Designing a minibinder against an ABC transporter ATPase

The target was an ABC transporter ATPase from Flavobacteriales.

Target sequence: MLVDFKSLNKNSRVWVFQSVTLIDDYIVETIKEKLTLFLSEWKSHQNNVKSSFEIISNTFIIIAVDENNLVSGCSIDSLVNFVKELENTHDLQLLDKFHVKFIKNGEIHTLHLNDFKILCKKLKSDEKLVVYNNLINNINELENNWKVDIRNSWHNRFLI

Starting binder: SREEKAKKILESIAGYLKDELAYKLTPQTAKQWIRDKVLEAGFSEEDIKKYDELFLKILDKAFDHDGDLSKEAKEVKDFIKEKLQ

Structure prediction before any mutation:
Amino acid sequence: MLVDFKSLNKNSRVWVFQSVTLIDDYIVETIKEKLTLFLSEWKSHQNNVKSSFEIISNTFIIIAVDENNLVSGCSIDSLVNFVKELENTHDLQLLDKFHVKFIKNGEIHTLHLNDFKILCKKLKSDEKLVVYNNLINNINELENNWKVDIRNSWHNRFLI
Amino acid sequence: SREEKAKKILESIAGYLKDELAYKLTPQTAKQWIRDKVLEAGFSEEDIKKYDELFLKILDKAFDHDGDLSKEAKEVKDFIKEKLQ
Repeated sequence: MLVDFKSLNKNSRVWVFQSVTLIDDYIVETIKEKLTLFLSEWKSHQNNVKSSFEIISNTFIIIAVDENNLVSGCSIDSLVNFVKELENTHDLQLLDKFHVKFIKNGEIHTLHLNDFKILCKKLKSDEKLVVYNNLINNINELENNWKVDIRNSWHNRFLI
Repeated sequence: SREEKAKKILESIAGYLKDELAYKLTPQTAKQWIRDKVLEAGFSEEDIKKYDELFLKILDKAFDHDGDLSKEAKEVKDFIKEKLQ
């Protein structure tokens, strides 16, 4: 059952799919239509599974599901397949694992991992670098631990 | 038969991470998928904390190479097998 994102329990499960490039406004609206159908058909042993999505800054597709109603094990496979179809249909890179999103001068920046590692080596010990930590698990972490200084993200391993 | 069920789940995890579907995994979805499979195998949340080292290895491979995650899949399989003793 598709619901308003703000109505979801804060322990609801969440996924963040980042696009390497900006998603055109027209494509964003098409993706919203496809997400609506996908989440309305999301199968569970419990027909009243609550779910929602947001698309932020033409860059992040955020999908959330109330975990209290989920049967584990099958949802990630179907979710990843759905996102792969979005990639193929719209010529996007939403499952890329080699780019890092971070904030510089109030704007979203993207670097390939190799260039990001170089940036991290030049970072001064007290210099902040806000990154998008997509390893969050639930809406509470999305609200509190998604956009964080690199030292509070798994990216801190690049500060050797 | 618990041991047999656990072995089938271990083989499923190893096969999944090796297949082209694992090629589509992000660090987040890989971590969550592996966690879900470990919990399905009957391991506790406490057991999953030991899993963090294997996850870091999976992340290193995923970000250093456009490569085959079959080594990481084997390590997950070995970890789960060790916990079945």

All structures and changes in binding described here were predicted by computation, not measured.

In the variant combining E20L, in the binder's first helix, with F63L, in its third, the predicted interaction with the target was greatly strengthened over the starting design. Glu20 had lacked a steady contact, whereas Leu20 made a backbone hydrogen bond to target Lys97. Leu63 lay against target Lys97, Phe98, Leu113 and Trp154, as the phenylalanine had. Binder Tyr23, Leu25 and Thr26 gained packing, while a few contacts disappeared, including binder Tyr16's hydrogen bond to target Asp77. Neither change could take the credit alone, and the pair became the reference, the design on which the next variants were built.

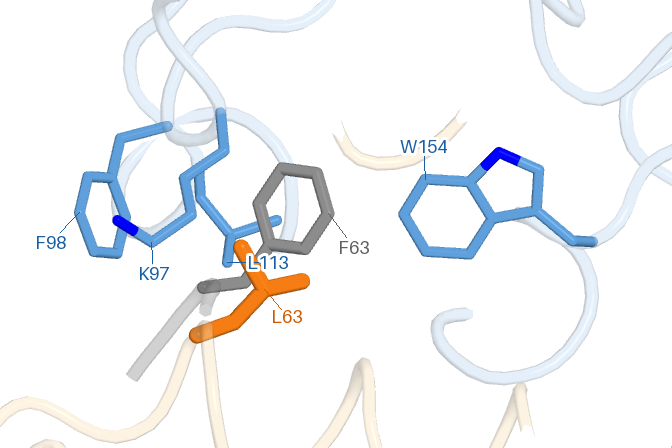
F63L is shown with target Lys97, Phe98, Leu113 and Trp154, with the old side chain gray, the new one orange and the target's residues blue. The close-ups each come from a single predicted structure, whose polar contacts are dashed; the discussion ignores those that don't recur across predictions.

Carrying L20E, the binder was predicted to bind more weakly than the reference. Restoring glutamate removed the backbone hydrogen bond to target Lys97, along with the packing of binder Tyr23 and Thr26 against target Phe98 and Phe17, respectively. Since either residue has the backbone for that bond, leucine probably helped by positioning this stretch of chain. Leu20 was kept.

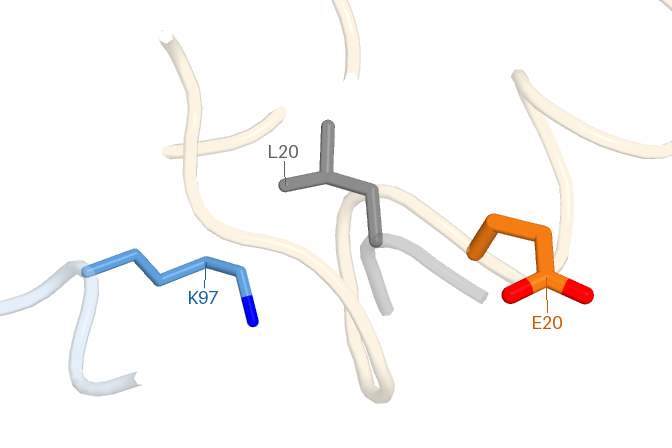
L20E is shown beside target Lys97.

Under D36N, in the second helix, the predicted affinity moved downward. Binder Asp36 had formed a salt bridge with target Arg13, and asparagine offered only a hydrogen bond. Binder Gln32 also lost its hydrogen bond to that arginine. Aspartate and asparagine are close in size, so the missing charge was the likely cause, and Asp36 stayed.

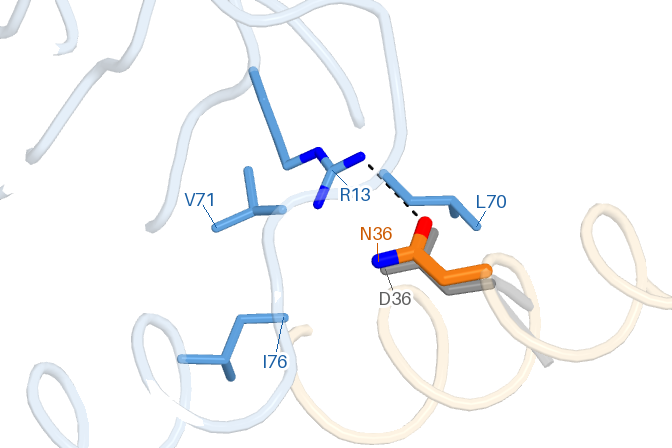
D36N is shown with target Arg13, Leu70, Val71 and Ile76.

The computed binding call for F55M, in the third helix, was a large loss. Binder Phe55 had only grazed target Leu135, yet the variant could not be placed reliably on the target. So slight a contact did not explain the result, although the ring may have supported the binder's own fold. The reference stood.

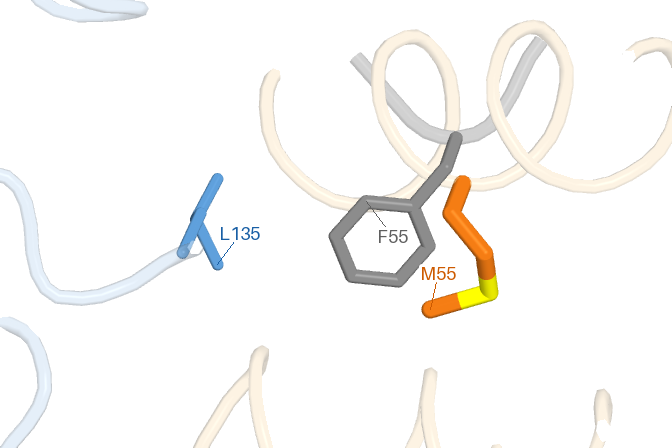
F55M is shown beside target Leu135.

In the W33F variant, the modelled interaction with the target was strengthened. From the binder's second helix, Trp33 had rested against target Ile76, while Phe33 reached Trp15 and Val80 as well. Binder Gln28 also regained contact with target Leu135. The smaller, wholly nonpolar ring seemed to fit this hydrophobic patch better, and the variant became the reference.

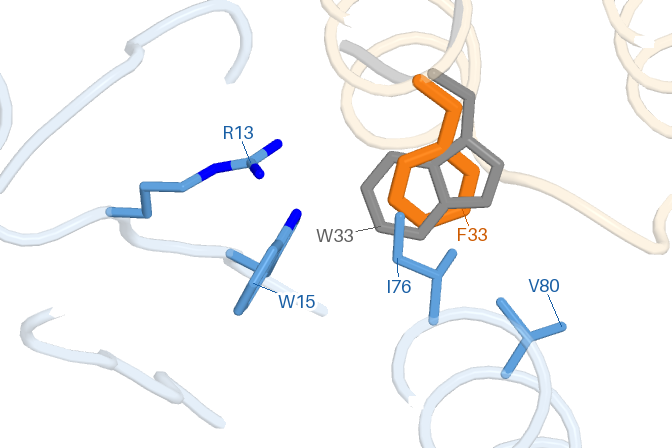
W33F is shown with target Arg13, Trp15, Ile76 and Val80.

Carrying A62S, in the third helix, the binder was expected to bind about as well as the reference. Alanine and serine both only brushed target Lys97 and Phe98, suggesting room for either small side chain at this edge. Binder Leu21 lost its backbone hydrogen bond to target Lys97 without evident cost. The change was not carried forward.

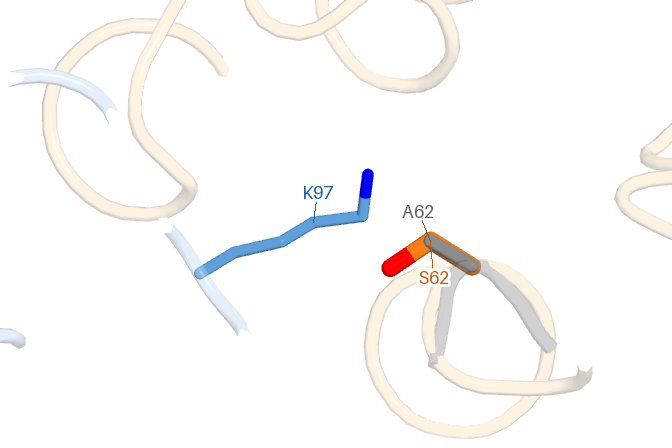
A62S is shown beside target Lys97.

Under L63E, the computed affinity fell sharply. Binder Leu63 had nestled among target Lys97, Phe98, Leu113 and Trp154, and with glutamate no dependable bound arrangement emerged. Burying a charge in this mostly nonpolar site probably cost more than the nearby lysine could repay. Leu63 remained.

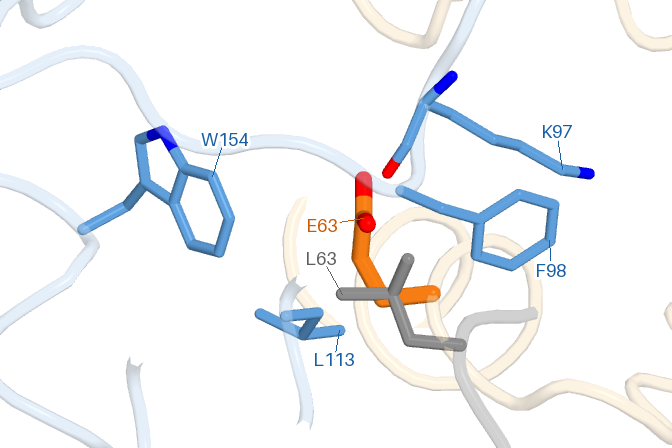
L63E is shown with target Lys97, Phe98, Leu113 and Trp154.

The prediction for K24M, in the loop between the first two helices, was a large loss of binding. Binder Lys24 had lightly touched target Val80, Lys84 and Leu95, and methionine still skimmed the last two. Farther along, binder Gln28 lost its hydrogen bond to the backbone of target Asn134, and binder Thr29 lost its packing against target Trp15 and Phe17. The change may therefore have shifted the second helix, outweighing a new contact between binder Tyr23 and target Lys97. Lys24 was kept.

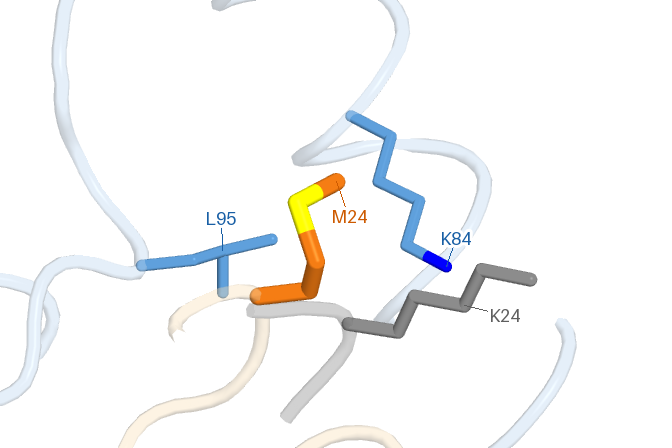
K24M is shown with target Lys84 and Leu95.

In the Q32N variant, the predicted interaction was greatly weakened. Gln32, in the binder's second helix, had hydrogen-bonded to target Arg13 and Trp15 and to the backbone of Val14 and Ile136, while also lying against Trp15. Asparagine made only glancing contacts. It carries the same amide on a side chain one carbon shorter, which apparently left these partners out of reach. Gln32 stayed.

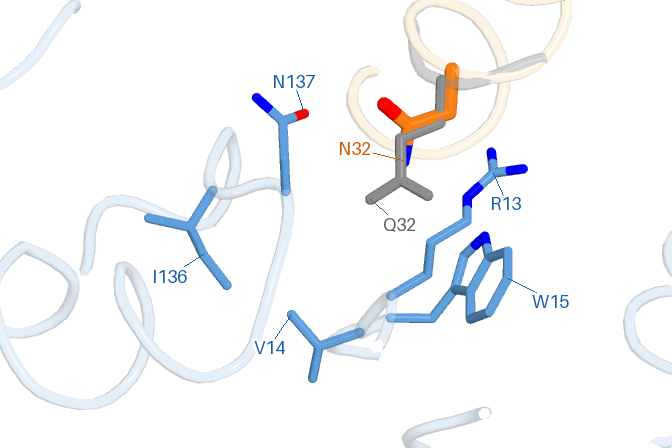
Q32N is shown with target Arg13, Val14, Trp15, Ile136 and Asn137.

Carrying both T26P and F33W, the binder was predicted to bind far more weakly than the reference. Thr26, in the binder's loop, had contacted target Phe17 and Leu95, and binder Phe33 had covered target Trp15, Ile76 and Val80. The variant's position on the target was uncertain. Earlier designs had docked with Trp33, which cast suspicion on proline and its restricted backbone, but T26P was never tested alone. Neither change was kept.

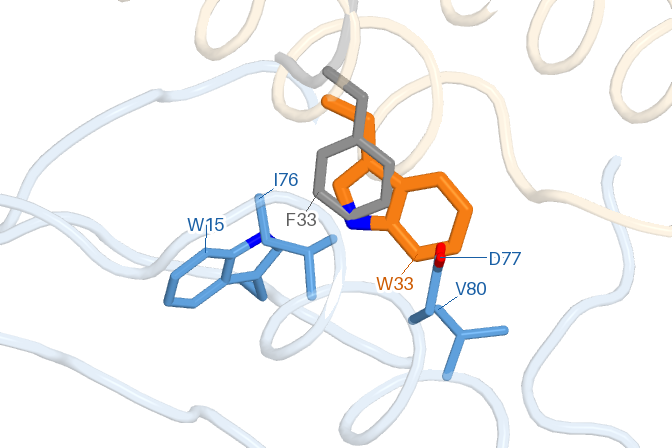
F33W is shown with target Trp15, Ile76, Asp77 and Val80.

Under P27K, the modelled affinity dropped steeply. Pro27, at the start of the binder's second helix, had leaned on target Lys97, and the variant yielded no trustworthy complex. Lysine may have brought like charges together while also removing proline's rigidity. The reference was unchanged.

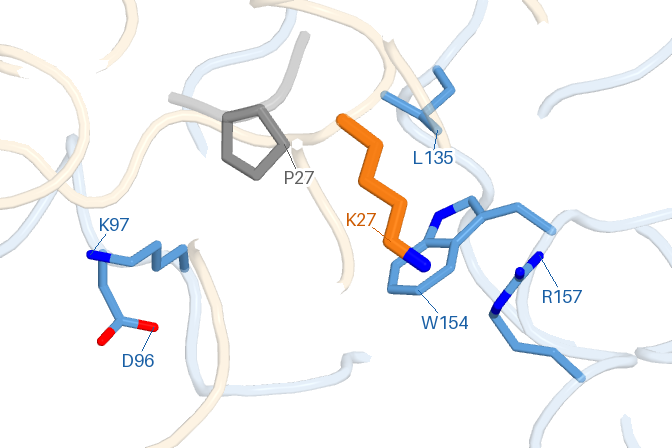
P27K, laid onto the earlier design's pose, is shown with target Asp96, Lys97, Leu135, Trp154 and Arg157.

The computed call for P27I was a large loss of binding. Isoleucine preserved the contact with target Lys97, but binder Asp60 and Leu63 lost packing against target Arg157 and Lys97, respectively. Charge could not explain both results at position 27, so proline's shape and its hold on the backbone were the likelier requirement. Pro27 was retained.

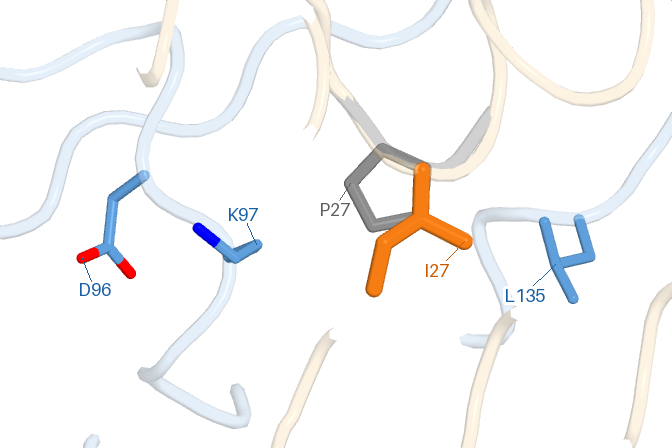
P27I is shown with target Asp96, Lys97 and Leu135.

In the L59G variant, the predicted interaction was much weakened. Binder Leu59 had pressed against target Trp154, and with glycine the binder could not be positioned with confidence. Glycine removed a hydrophobic side chain and may also have loosened the third helix, since it favors helices poorly. Leu59 stayed.

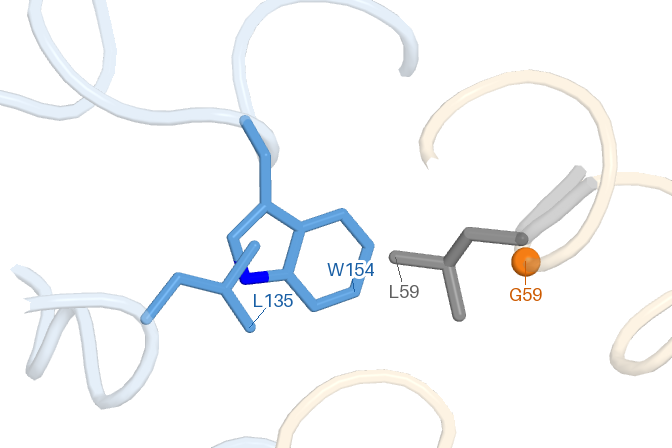
L59G is shown with target Leu135 and Trp154.

Carrying K24W, the binder was expected to bind far less tightly than the reference. The light contacts of binder Lys24 with target Val80, Lys84 and Leu95 gave way to an unreliable placement, and offered little explanation. As both methionine and tryptophan fared badly, this loop position may have needed a charged, water-facing side chain. The change was dropped.

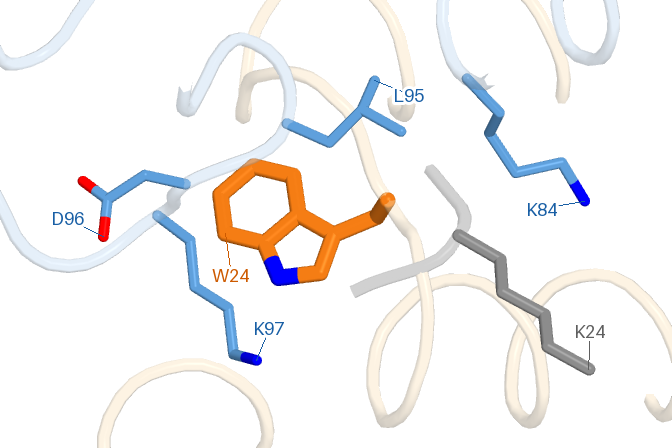
K24W, laid onto the earlier design's pose, is shown with target Lys84, Leu95, Asp96 and Lys97.

Under L20Y and T26K together, the predicted affinity moved far downward. Binder Leu20 had made its backbone hydrogen bond to target Lys97, and binder Thr26 had sat against target Phe17 and Leu95. No convincing complex emerged for the variant. A long, charged lysine might have suited that nonpolar patch poorly, or tyrosine might have displaced the first helix, but their effects could not be separated. Both were set aside.

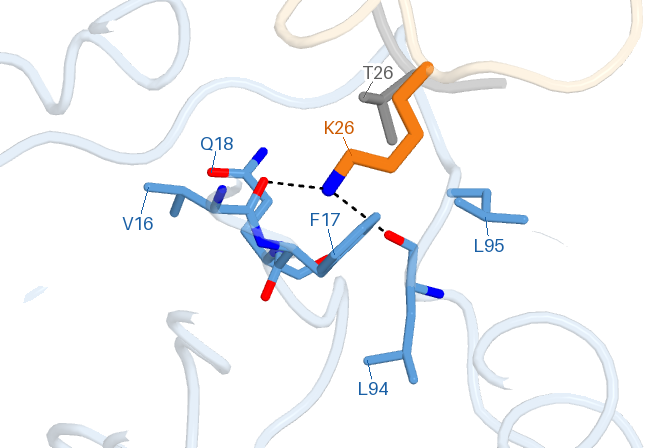
T26K is shown with target Val16, Phe17, Gln18, Leu94 and Leu95.

The computed binding call for Y23G, in the loop after the first helix, was a gain. Binder Tyr23 had packed against target Asp96 and Phe98, whereas glycine merely brushed Leu95 and Lys97. The contacts did not account for the improvement, though glycine may have let the loop turn with less strain. This variant became the reference.

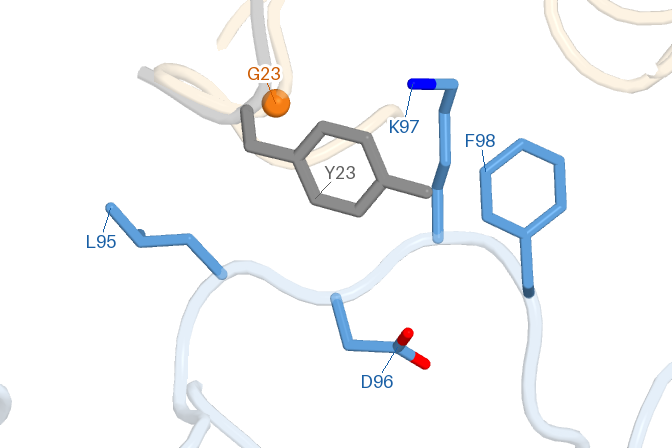
Y23G is shown with target Leu95, Asp96, Lys97 and Phe98.

The best design overall carried E20L, Y23G, W33F and F63L. Its interface was modelled with confidence, and it was predicted to bind far better than the starting design.

Final binder: SREEKAKKILESIAGYLKDLLAGKLTPQTAKQFIRDKVLEAGFSEEDIKKYDELFLKILDKALDHDGDLSKEAKEVKDFIKEKLQ

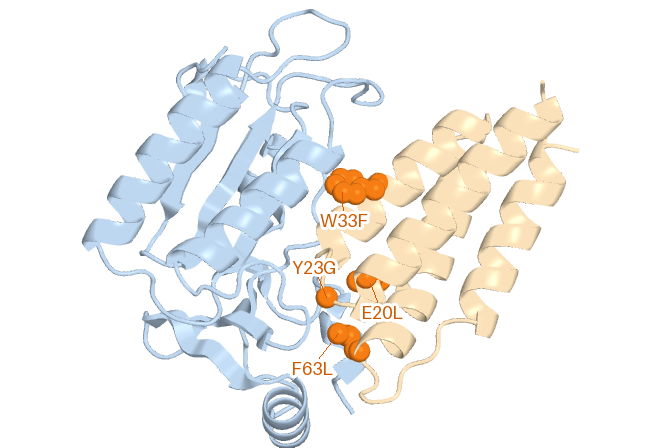
The whole final complex is shown with the target pale blue, the binder pale orange and the side chains that differ from the start as orange spheres.

The predictions favored an interface centered on the binder's second helix, with polar side chains of suitable length and charge. Binder Gln28 hydrogen-bonded to the target backbone at Val14, Val16, Asn134 and Ile136, binder Gln32 reached target Arg13, Trp15 and nearby backbone, and binder Asp36 paired with target Arg13. Around them, binder Thr26 and Thr29 lay against target Phe17, and phenylalanine at binder position 33 suited target Ile76 and Val80 better than tryptophan. On the third helix, Leu59 and Leu63 covered the nonpolar surface around target Trp154, beside a salt bridge from binder Asp60 to target Arg157.

The predictions also favored binder residues whose role seemed to be shaping the chain: leucine at 20, glycine at 23, lysine at 24, proline at 27 and phenylalanine at 55. Position 62 accepted alanine or serine. They argued against shortening Gln32, neutralizing Asp36, placing glutamate at 20 or 63, stripping the side chain from 59, making 24 hydrophobic, or replacing Pro27 or Phe55 merely because their contact with the target looked small.